User: A phenylalanine on one of the target's helices lies against three aromatic side chains of the starting nanobody. The target is a Campylobacter DUF4406 domain-containing protein.

Target: MRIYIASPYEAMLKKGFSLDEVINEAKKGIKKAKNRFSGDDYIFFSPVIEFGKEHKDMPRDEVMNLCFKELSMCNIIYIPNLIQSKNSDGIKAEMEYAKNNSIKIISEI

Starting nanobody: QVQLQESGGGLVQAGGSLRLSCAASGNTSGINYMGWYRQAPGKEREFVAGIWGGITNYADSVKGRFTISRDNAKNTVYLQMNSLKPEDTAVYYCAAFKYRERKFYWGQGTQVTVSS

The two are predicted to dock like this:
């Protein structure tokens, strides 16, 4: 079962957080996901960990397209309560997509 | 605010081909995603193929047989369906998504019937 771990990116950067702080917040999200979804049957995907540093210079719409393609392959979107998660337009868009694509939403926000 | 019009459905023999088209009209700026879904009688609607910019994704049941493509200038998405099987019989729906506005749009559907 594949789990997409939603994590703020632009919402934190706009508040003055560094890319390293965004990445550290995503690592907290992964830890929360592993505590919430225990066992060997889960594959976790963090878009910020996978794309955030190596794609920092890519146009934002292109990165979001990659994120949504990955979300499309997941069974669950998990939304931990992280810094700026409640204010993230990206997370809200991911939730709307999940609603229309039968992806289970498990949200702490 | 966005209207989706499917076309190209119909009756075809197993092993045959069809090409579906879906034209988006209205306020089409900001459409990031277009995709195809299908619903057979008594079943839930299922994902068939989608395209994000130039990035494509396919359901396992159609990989190698179906090809999605998009003409951004016309805001039109196509589904080329080859090697059709009776199991592909369904109403095919077009969808569009604007991620910045969080708006998901559905077409009215077009019937595809594959006879043996």
């Amino acid at each position: 079962m594949r789990i997409y771990i939603a994590s703020p990116y632009e919402a934190m950067l706009k508040k003055g957080f560094s890319l390293d702080e965004v990445i550290n917040e995503a690592k907290k999200g992964i830890k929360k996901a592993k505590n919430r979804f225990s066992g060997d049957d889960y594959i976790f995907f963090s878009p910020v960990i996978e794309f955030g540093k190596e794609h920092k210079d890519m146009p934002r719409d292109e990165v979001m397209n990659l994120c949504f393609k990955e979300l499309s392959m997941c069974n669950i979107i998990y939304i931990p309560n992280l810094i700026q998660s409640k204010n993230s337009d990206g997370i809200k868009a991911e939730m709307e997509y999940a609603k229309n694509n039968s992806i289970k939403i498990i949200s702490e926000i | 605010q966005v209207q989706l019009q499917e076309s190209g459905g119909g009756l075809v023999q197993a092993g045959g081909s069809l090409r579906l088209s879906c034209a988006a009209s209205g306020n089409t700026s900001g459409i990031n995603y277009m995709g195809w879904y299908r619903q057979a009688p008594g079943k839930e609607r299922e994902f068939v193929a989608g395209i994000w910019g130039g990035i494509t994704n396919y359901a396992d049941s159609v990989k190698g047989r179906f090809t999605i493509s998009r003409d951004n200038a016309k805001n039109t998405v196509y589904l080329q369906m080859n090697s059709l099987k009776p199991e592909d019989t369904a109403v095919y729906y077009c969808a569009a998504f604007k991620y910045r506005e969080r708006k998901f749009y559905w077409g009215q559907g077009t019937q595809v019937t594959v006879s043996s």

How is the interface arranged?

Expert: That residue is the target's Phe68, met by the binder's Trp52 in CDR2 and Phe97 and Tyr99 in CDR3. Numbering is sequential along each chain, not by an antibody scheme. Every structure here, and every gain, loss or tie, is computed rather than measured.

User: How does predicted affinity change in the first trial, Y33F+F97W+F104D?

Expert: It falls, so the starting design remains the current lead. The binder's Tyr33 (CDR1), Phe97 and Phe104 (CDR3) all lie against the target's Tyr97. The variant binds in another pose, with Trp97 on the target's Lys69 and Met73, and Asp104 pairing with Lys69. Breaking up the aromatic cluster probably outweighs that salt bridge.

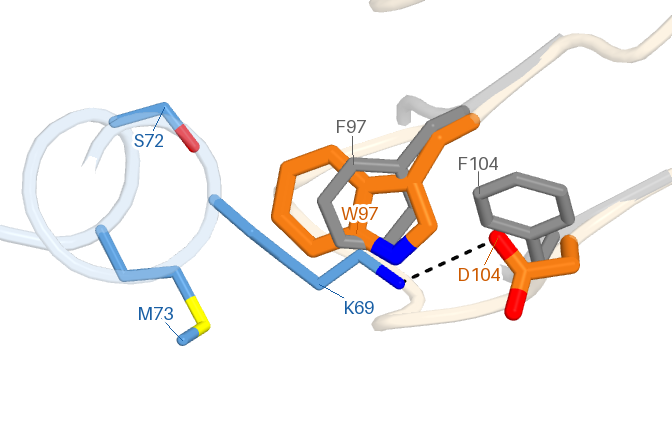
F97W and F104D near the target's Lys69, Ser72 and Met73, with the old binder laid onto the new pose; old side chains are gray, new ones orange and target residues blue. In every panel, a dashed line is a polar contact in that particular model; the text follows the consensus of the predictions, so the two can differ.

User: Does T56S+Y99S tighten or loosen the modelled complex?

Expert: It loosens it greatly, leaving no reliable pose. In the binder, Thr56 only grazes the target, whereas Tyr99 hydrogen-bonds to the target's Asp61 and covers Met64 and Phe68. Losing that ring is the likelier cause.

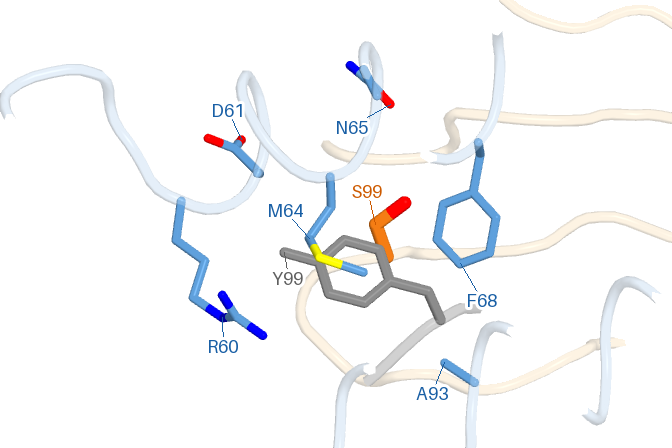
Y99S near the target's Asp61, Met64 and Phe68.

User: Would I regret ordering I55Y+T56Q+R102Y?

Expert: No, predicted binding improves, and this becomes the current lead. In CDR3, Arg102 puts a positive charge beside the target's Lys92; Tyr102 removes it and hydrogen-bonds to the target's Asp89. Positions 55 and 56 keep their contacts. Relieving repulsion may help, but no substitution is isolated.

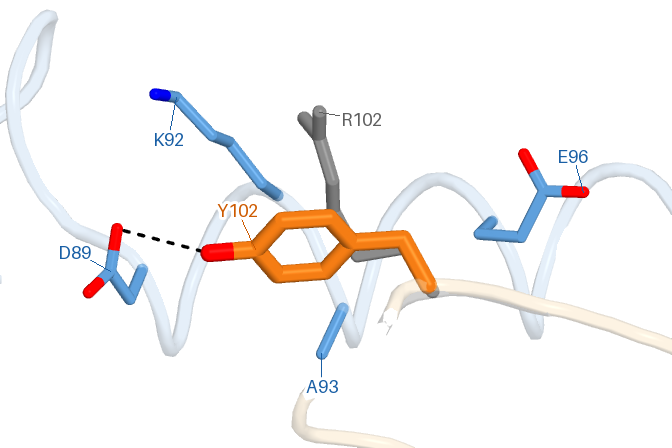
R102Y near the target's Asp89, Lys92 and Ala93.

User: Is Y33F+Y99L+F104W predicted to bind worse than the current lead?

Expert: Yes, far worse, with no dependable binding geometry. Leucine may fill Tyr99's place by the target's Phe68 poorly, or tryptophan may crowd the target's Tyr97 and Asn100, where Phe104 sits.

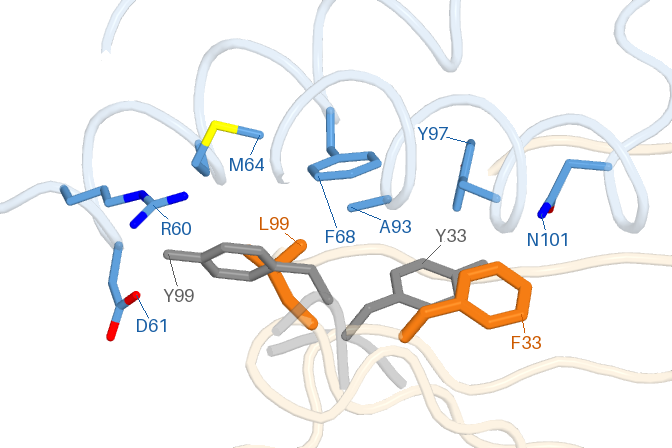
Y99L and Y33F near the target's Met64, Phe68 and Tyr97.

User: What does W52F+Y99M do to predicted affinity?

Expert: It rises, giving a new lead. Phe52 keeps tryptophan's contacts with the target's Asn65, Phe68 and Tyr97 and adds Lys69 and Ser72, so the smaller ring may seat better. Met99 gives up the hydrogen bond to the target's Asp61 but still covers Met64 and Phe68.

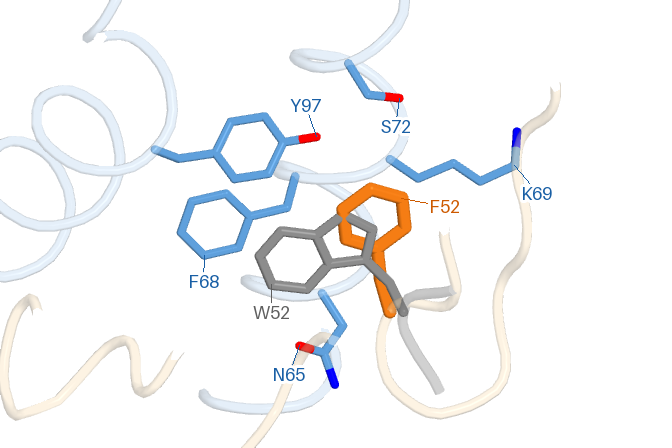
W52F near the target's Phe68, Lys69, Ser72 and Tyr97.

User: In the model, is the complex tighter or looser with F52L+Y55F+F97I?

Expert: Much looser, and the binder cannot be placed with confidence. Both rings touching the target's Phe68 and Tyr97 become branched aliphatics, which probably match those flat surfaces poorly. The hydroxyl through which Tyr55 now bonds to the target's Glu62 also goes.

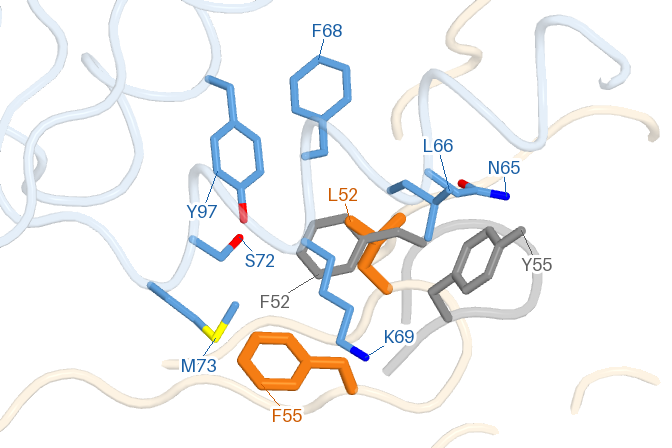
F52L and Y55F near the target's Leu66, Phe68 and Tyr97.

User: Is F52L+G53R+F104H an order I'd regret?

Expert: Probably; predicted binding is far worse, with no credible pose. Leucine again replaces the ring at 52, bulky arginine replaces a glycine skimming the target's Asn65, and Phe104 turns more polar. Any of these could be responsible.

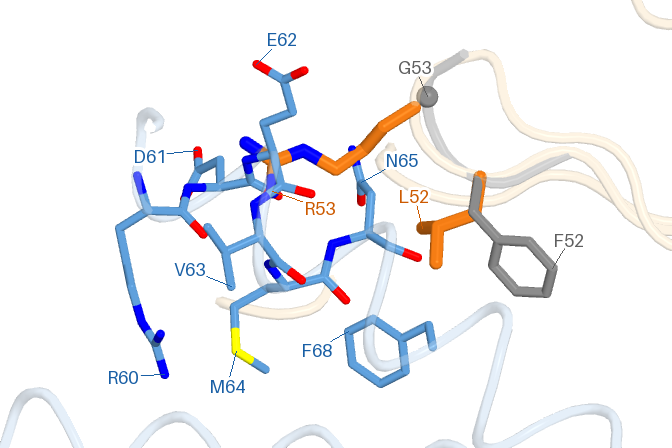
F52L and G53R near the target's Asn65 and Phe68, with the variant laid onto the earlier pose.

User: Is F52W+Y55V+Y102R a weaker predicted binder than the current lead?

Expert: Yes, much weaker. Trp52 loses the target's Lys69 and Ser72. Val55 touches only Lys69, where tyrosine also reaches the target's Glu62, Asn65 and Leu66. Arg102 brings like charge back beside the target's Lys92. The thinner CDR2 packing plausibly contributes.

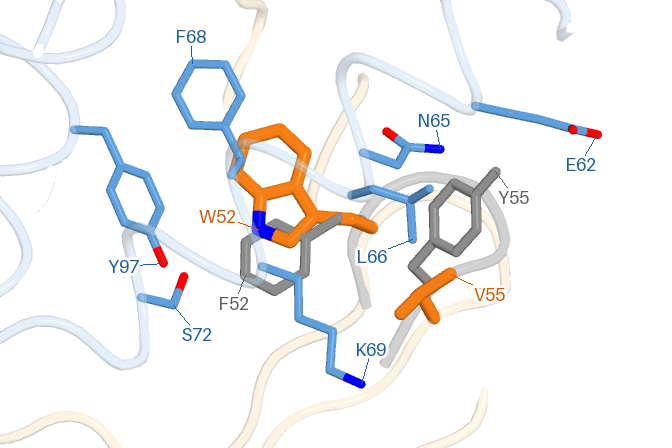
F52W and Y55V near the target's Asn65, Leu66 and Lys69.

User: How does predicted affinity respond to Y33F+Y55I?

Expert: It holds steady, and the lead stays. Phe33 only brushes the target's Tyr97. Ile55 drops the bond to the target's Glu62 but keeps Asn65, Leu66 and Lys69, suggesting that packing there matters more than the hydroxyl.

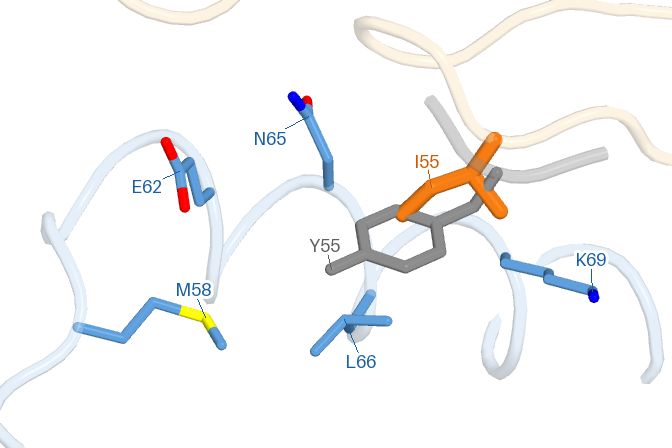
Y55I near the target's Glu62, Asn65, Leu66 and Lys69.

User: Does G53V+F104D tighten or loosen things in the model?

Expert: It loosens the complex sharply, and no trustworthy pose emerges. Aspartate replaces the ring against the target's Tyr97 with a charge near Glu96, while valine may strain or crowd CDR2. Their effects cannot be separated.

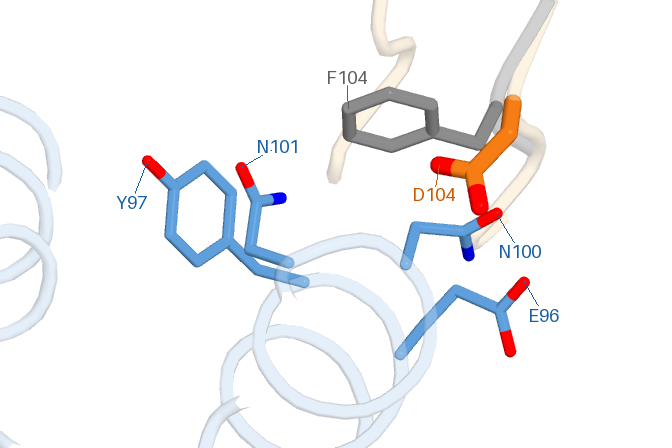
F104D near the target's Glu96, Tyr97 and Asn100, with the variant laid onto the earlier pose.

User: Would ordering Q56T+M99Y+R100K be cause for regret?

Expert: No, predicted binding improves, and it takes over as lead. Tyr99 covers the target's Met64 and Phe68 and now hydrogen-bonds to Asn65. Lys100 loses arginine's salt bridge to the target's Asp61, so that bridge seems dispensable. Position 56 remains peripheral.

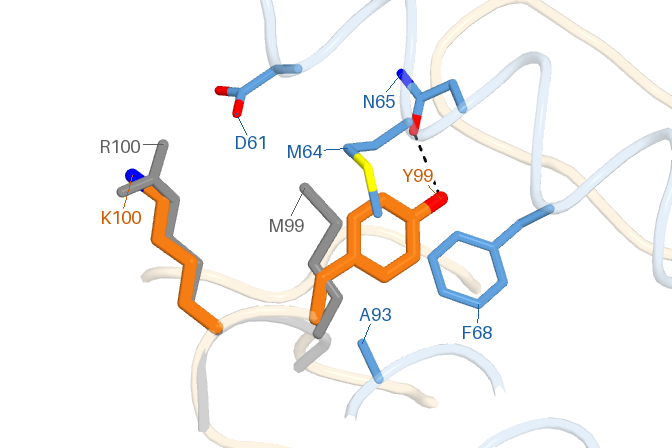
M99Y and R100K near the target's Asp61, Met64, Asn65 and Phe68.

User: Does Y33N+F52M fall below the current lead in predicted binding?

Expert: Yes, far below. Asn33 scarcely reaches the target's Tyr97, and Met52 keeps only Phe68 and Lys69. New polar contacts with the target's Asp61 apparently cannot replace the rings around Tyr97.

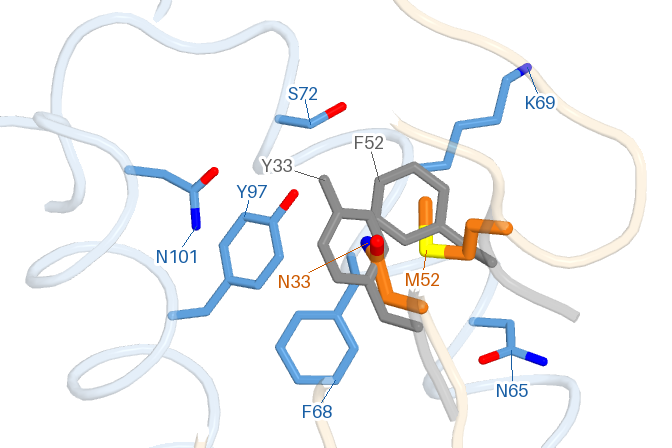
F52M and Y33N near the target's Phe68, Lys69 and Tyr97.

User: What happens to predicted affinity with F52P+T56Y?

Expert: It falls steeply. Pro52 retains only the target's Phe68 and Ser72, and Tyr56 finds no stable partner. The binder's Tyr55 also leaves the target's Asn65 and Leu66, suggesting that CDR2 shifts.

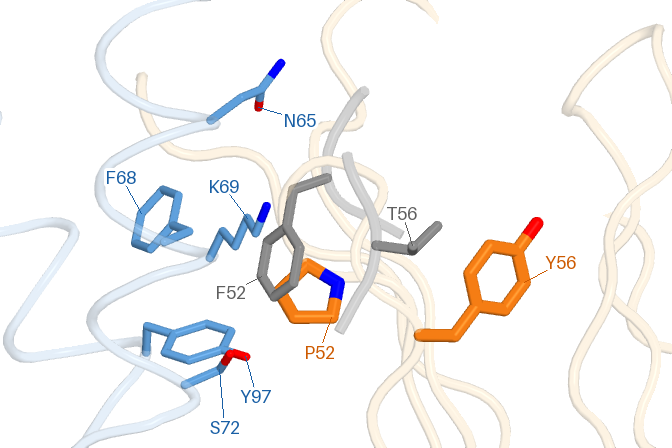
F52P and T56Y near the target's Phe68, Lys69 and Ser72.

User: Does Y55F+Y99M make the modelled complex tighter or looser?

Expert: Looser. Most packing survives, but the hydrogen bonds from Tyr55 to the target's Glu62 and from Tyr99 to its Asn65 vanish. Since Ile55 is tolerated without a hydroxyl, position 99 is the likelier cause.

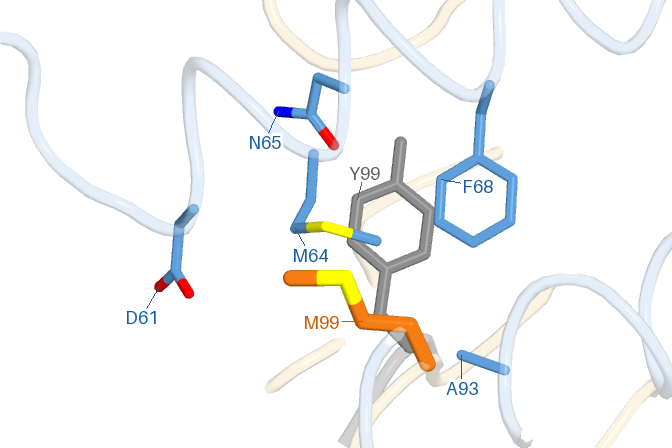
Y99M near the target's Met64, Asn65 and Phe68.

User: Might I regret ordering F52H+Y99W+F104Q?

Expert: Probably; predicted binding gets much worse and the pose is unresolved. Two phenylalanines against the target's Tyr97 turn polar, and tryptophan may be too large beside the target's Met64 and Phe68.

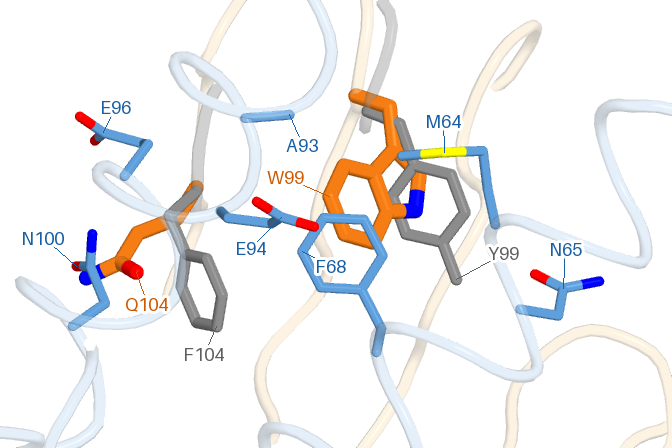
Y99W and F104Q near the target's Met64, Phe68 and Asn100, with the variant laid onto the earlier pose.

User: Is Y33F+Y102R worse than the current lead in predicted binding?

Expert: No, they're comparable, and the lead is kept. Phe33 again only brushes the target's Tyr97. This time Arg102 forms a salt bridge with the target's Asp89 while lying along Lys92, Ala93 and Glu96, so arginine here is not necessarily a liability.

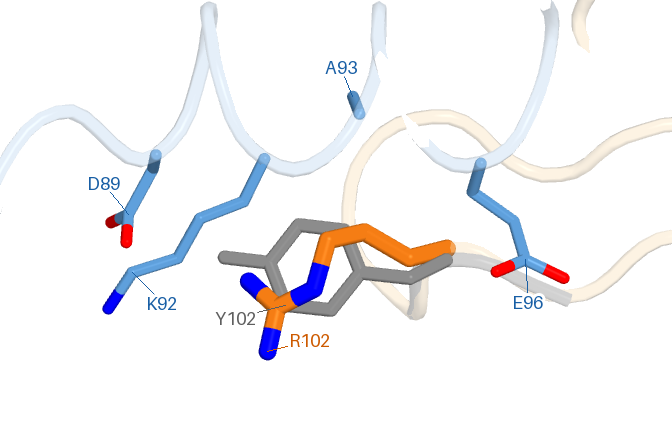
Y102R near the target's Asp89, Lys92, Ala93 and Glu96.

User: How does N57L+Y102F affect predicted affinity?

Expert: It rises, and the variant becomes the lead. In CDR2, Leu57 trades a hydrogen bond to the target's Ser72 for packing against Lys69, Ser72 and Met73. Phe102 loses its bond to the target's Asp89 but rests against Asp89, Lys92 and Ala93. Nonpolar contact seems to suit these edges, though either substitution could supply the gain.

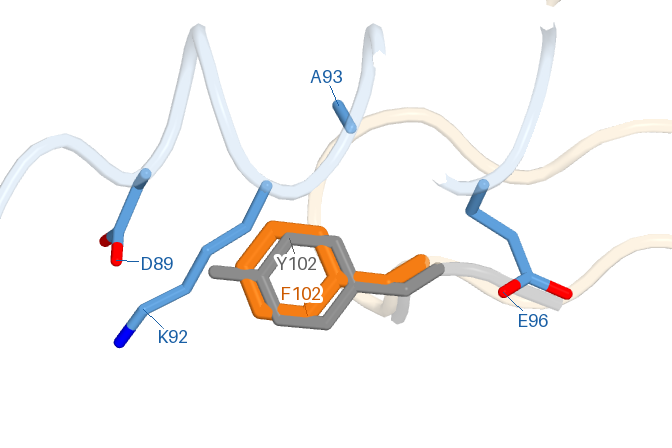
Y102F near the target's Asp89, Lys92 and Ala93.

User: Which design is best overall, and what does this target want?

Expert: That last variant, predicted to bind far better than the start, with a confidently modelled interface. It carries W52F+I55Y+N57L+R100K+R102F.

Final nanobody: QVQLQESGGGLVQAGGSLRLSCAASGNTSGINYMGWYRQAPGKEREFVAGIFGGYTLYADSVKGRFTISRDNAKNTVYLQMNSLKPEDTAVYYCAAFKYKEFKFYWGQGTQVTVSS

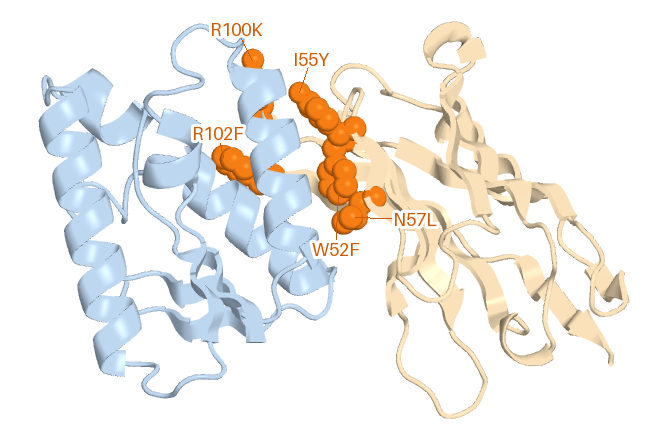
The final complex, with the target pale blue, the binder pale orange and side chains differing from the start as orange spheres.

The predictions favor aromatic rings around the target's Phe68 and Tyr97: phenylalanine at binder positions 52, 97 and 104, and tyrosine at 99, which also bonds to the target's Asn65. Methionine is workable at 99, and position 33 accepts tyrosine or phenylalanine. At the edges, they favor tyrosine or isoleucine at 55 against the target's Leu66, leucine at 57 against its Met73, and phenylalanine at 102 along its Lys92 and Ala93. The framework's Tyr37 and Trp106 hydrogen-bond to the target's Asn101 and Asn100, respectively, but are never varied.

The predictions argue against non-aromatic or polar residues at 52 and 104, replacing Phe97 or Gly53, and serine, leucine or tryptophan at 99. These preferences all come from combined substitutions, so each is an inference.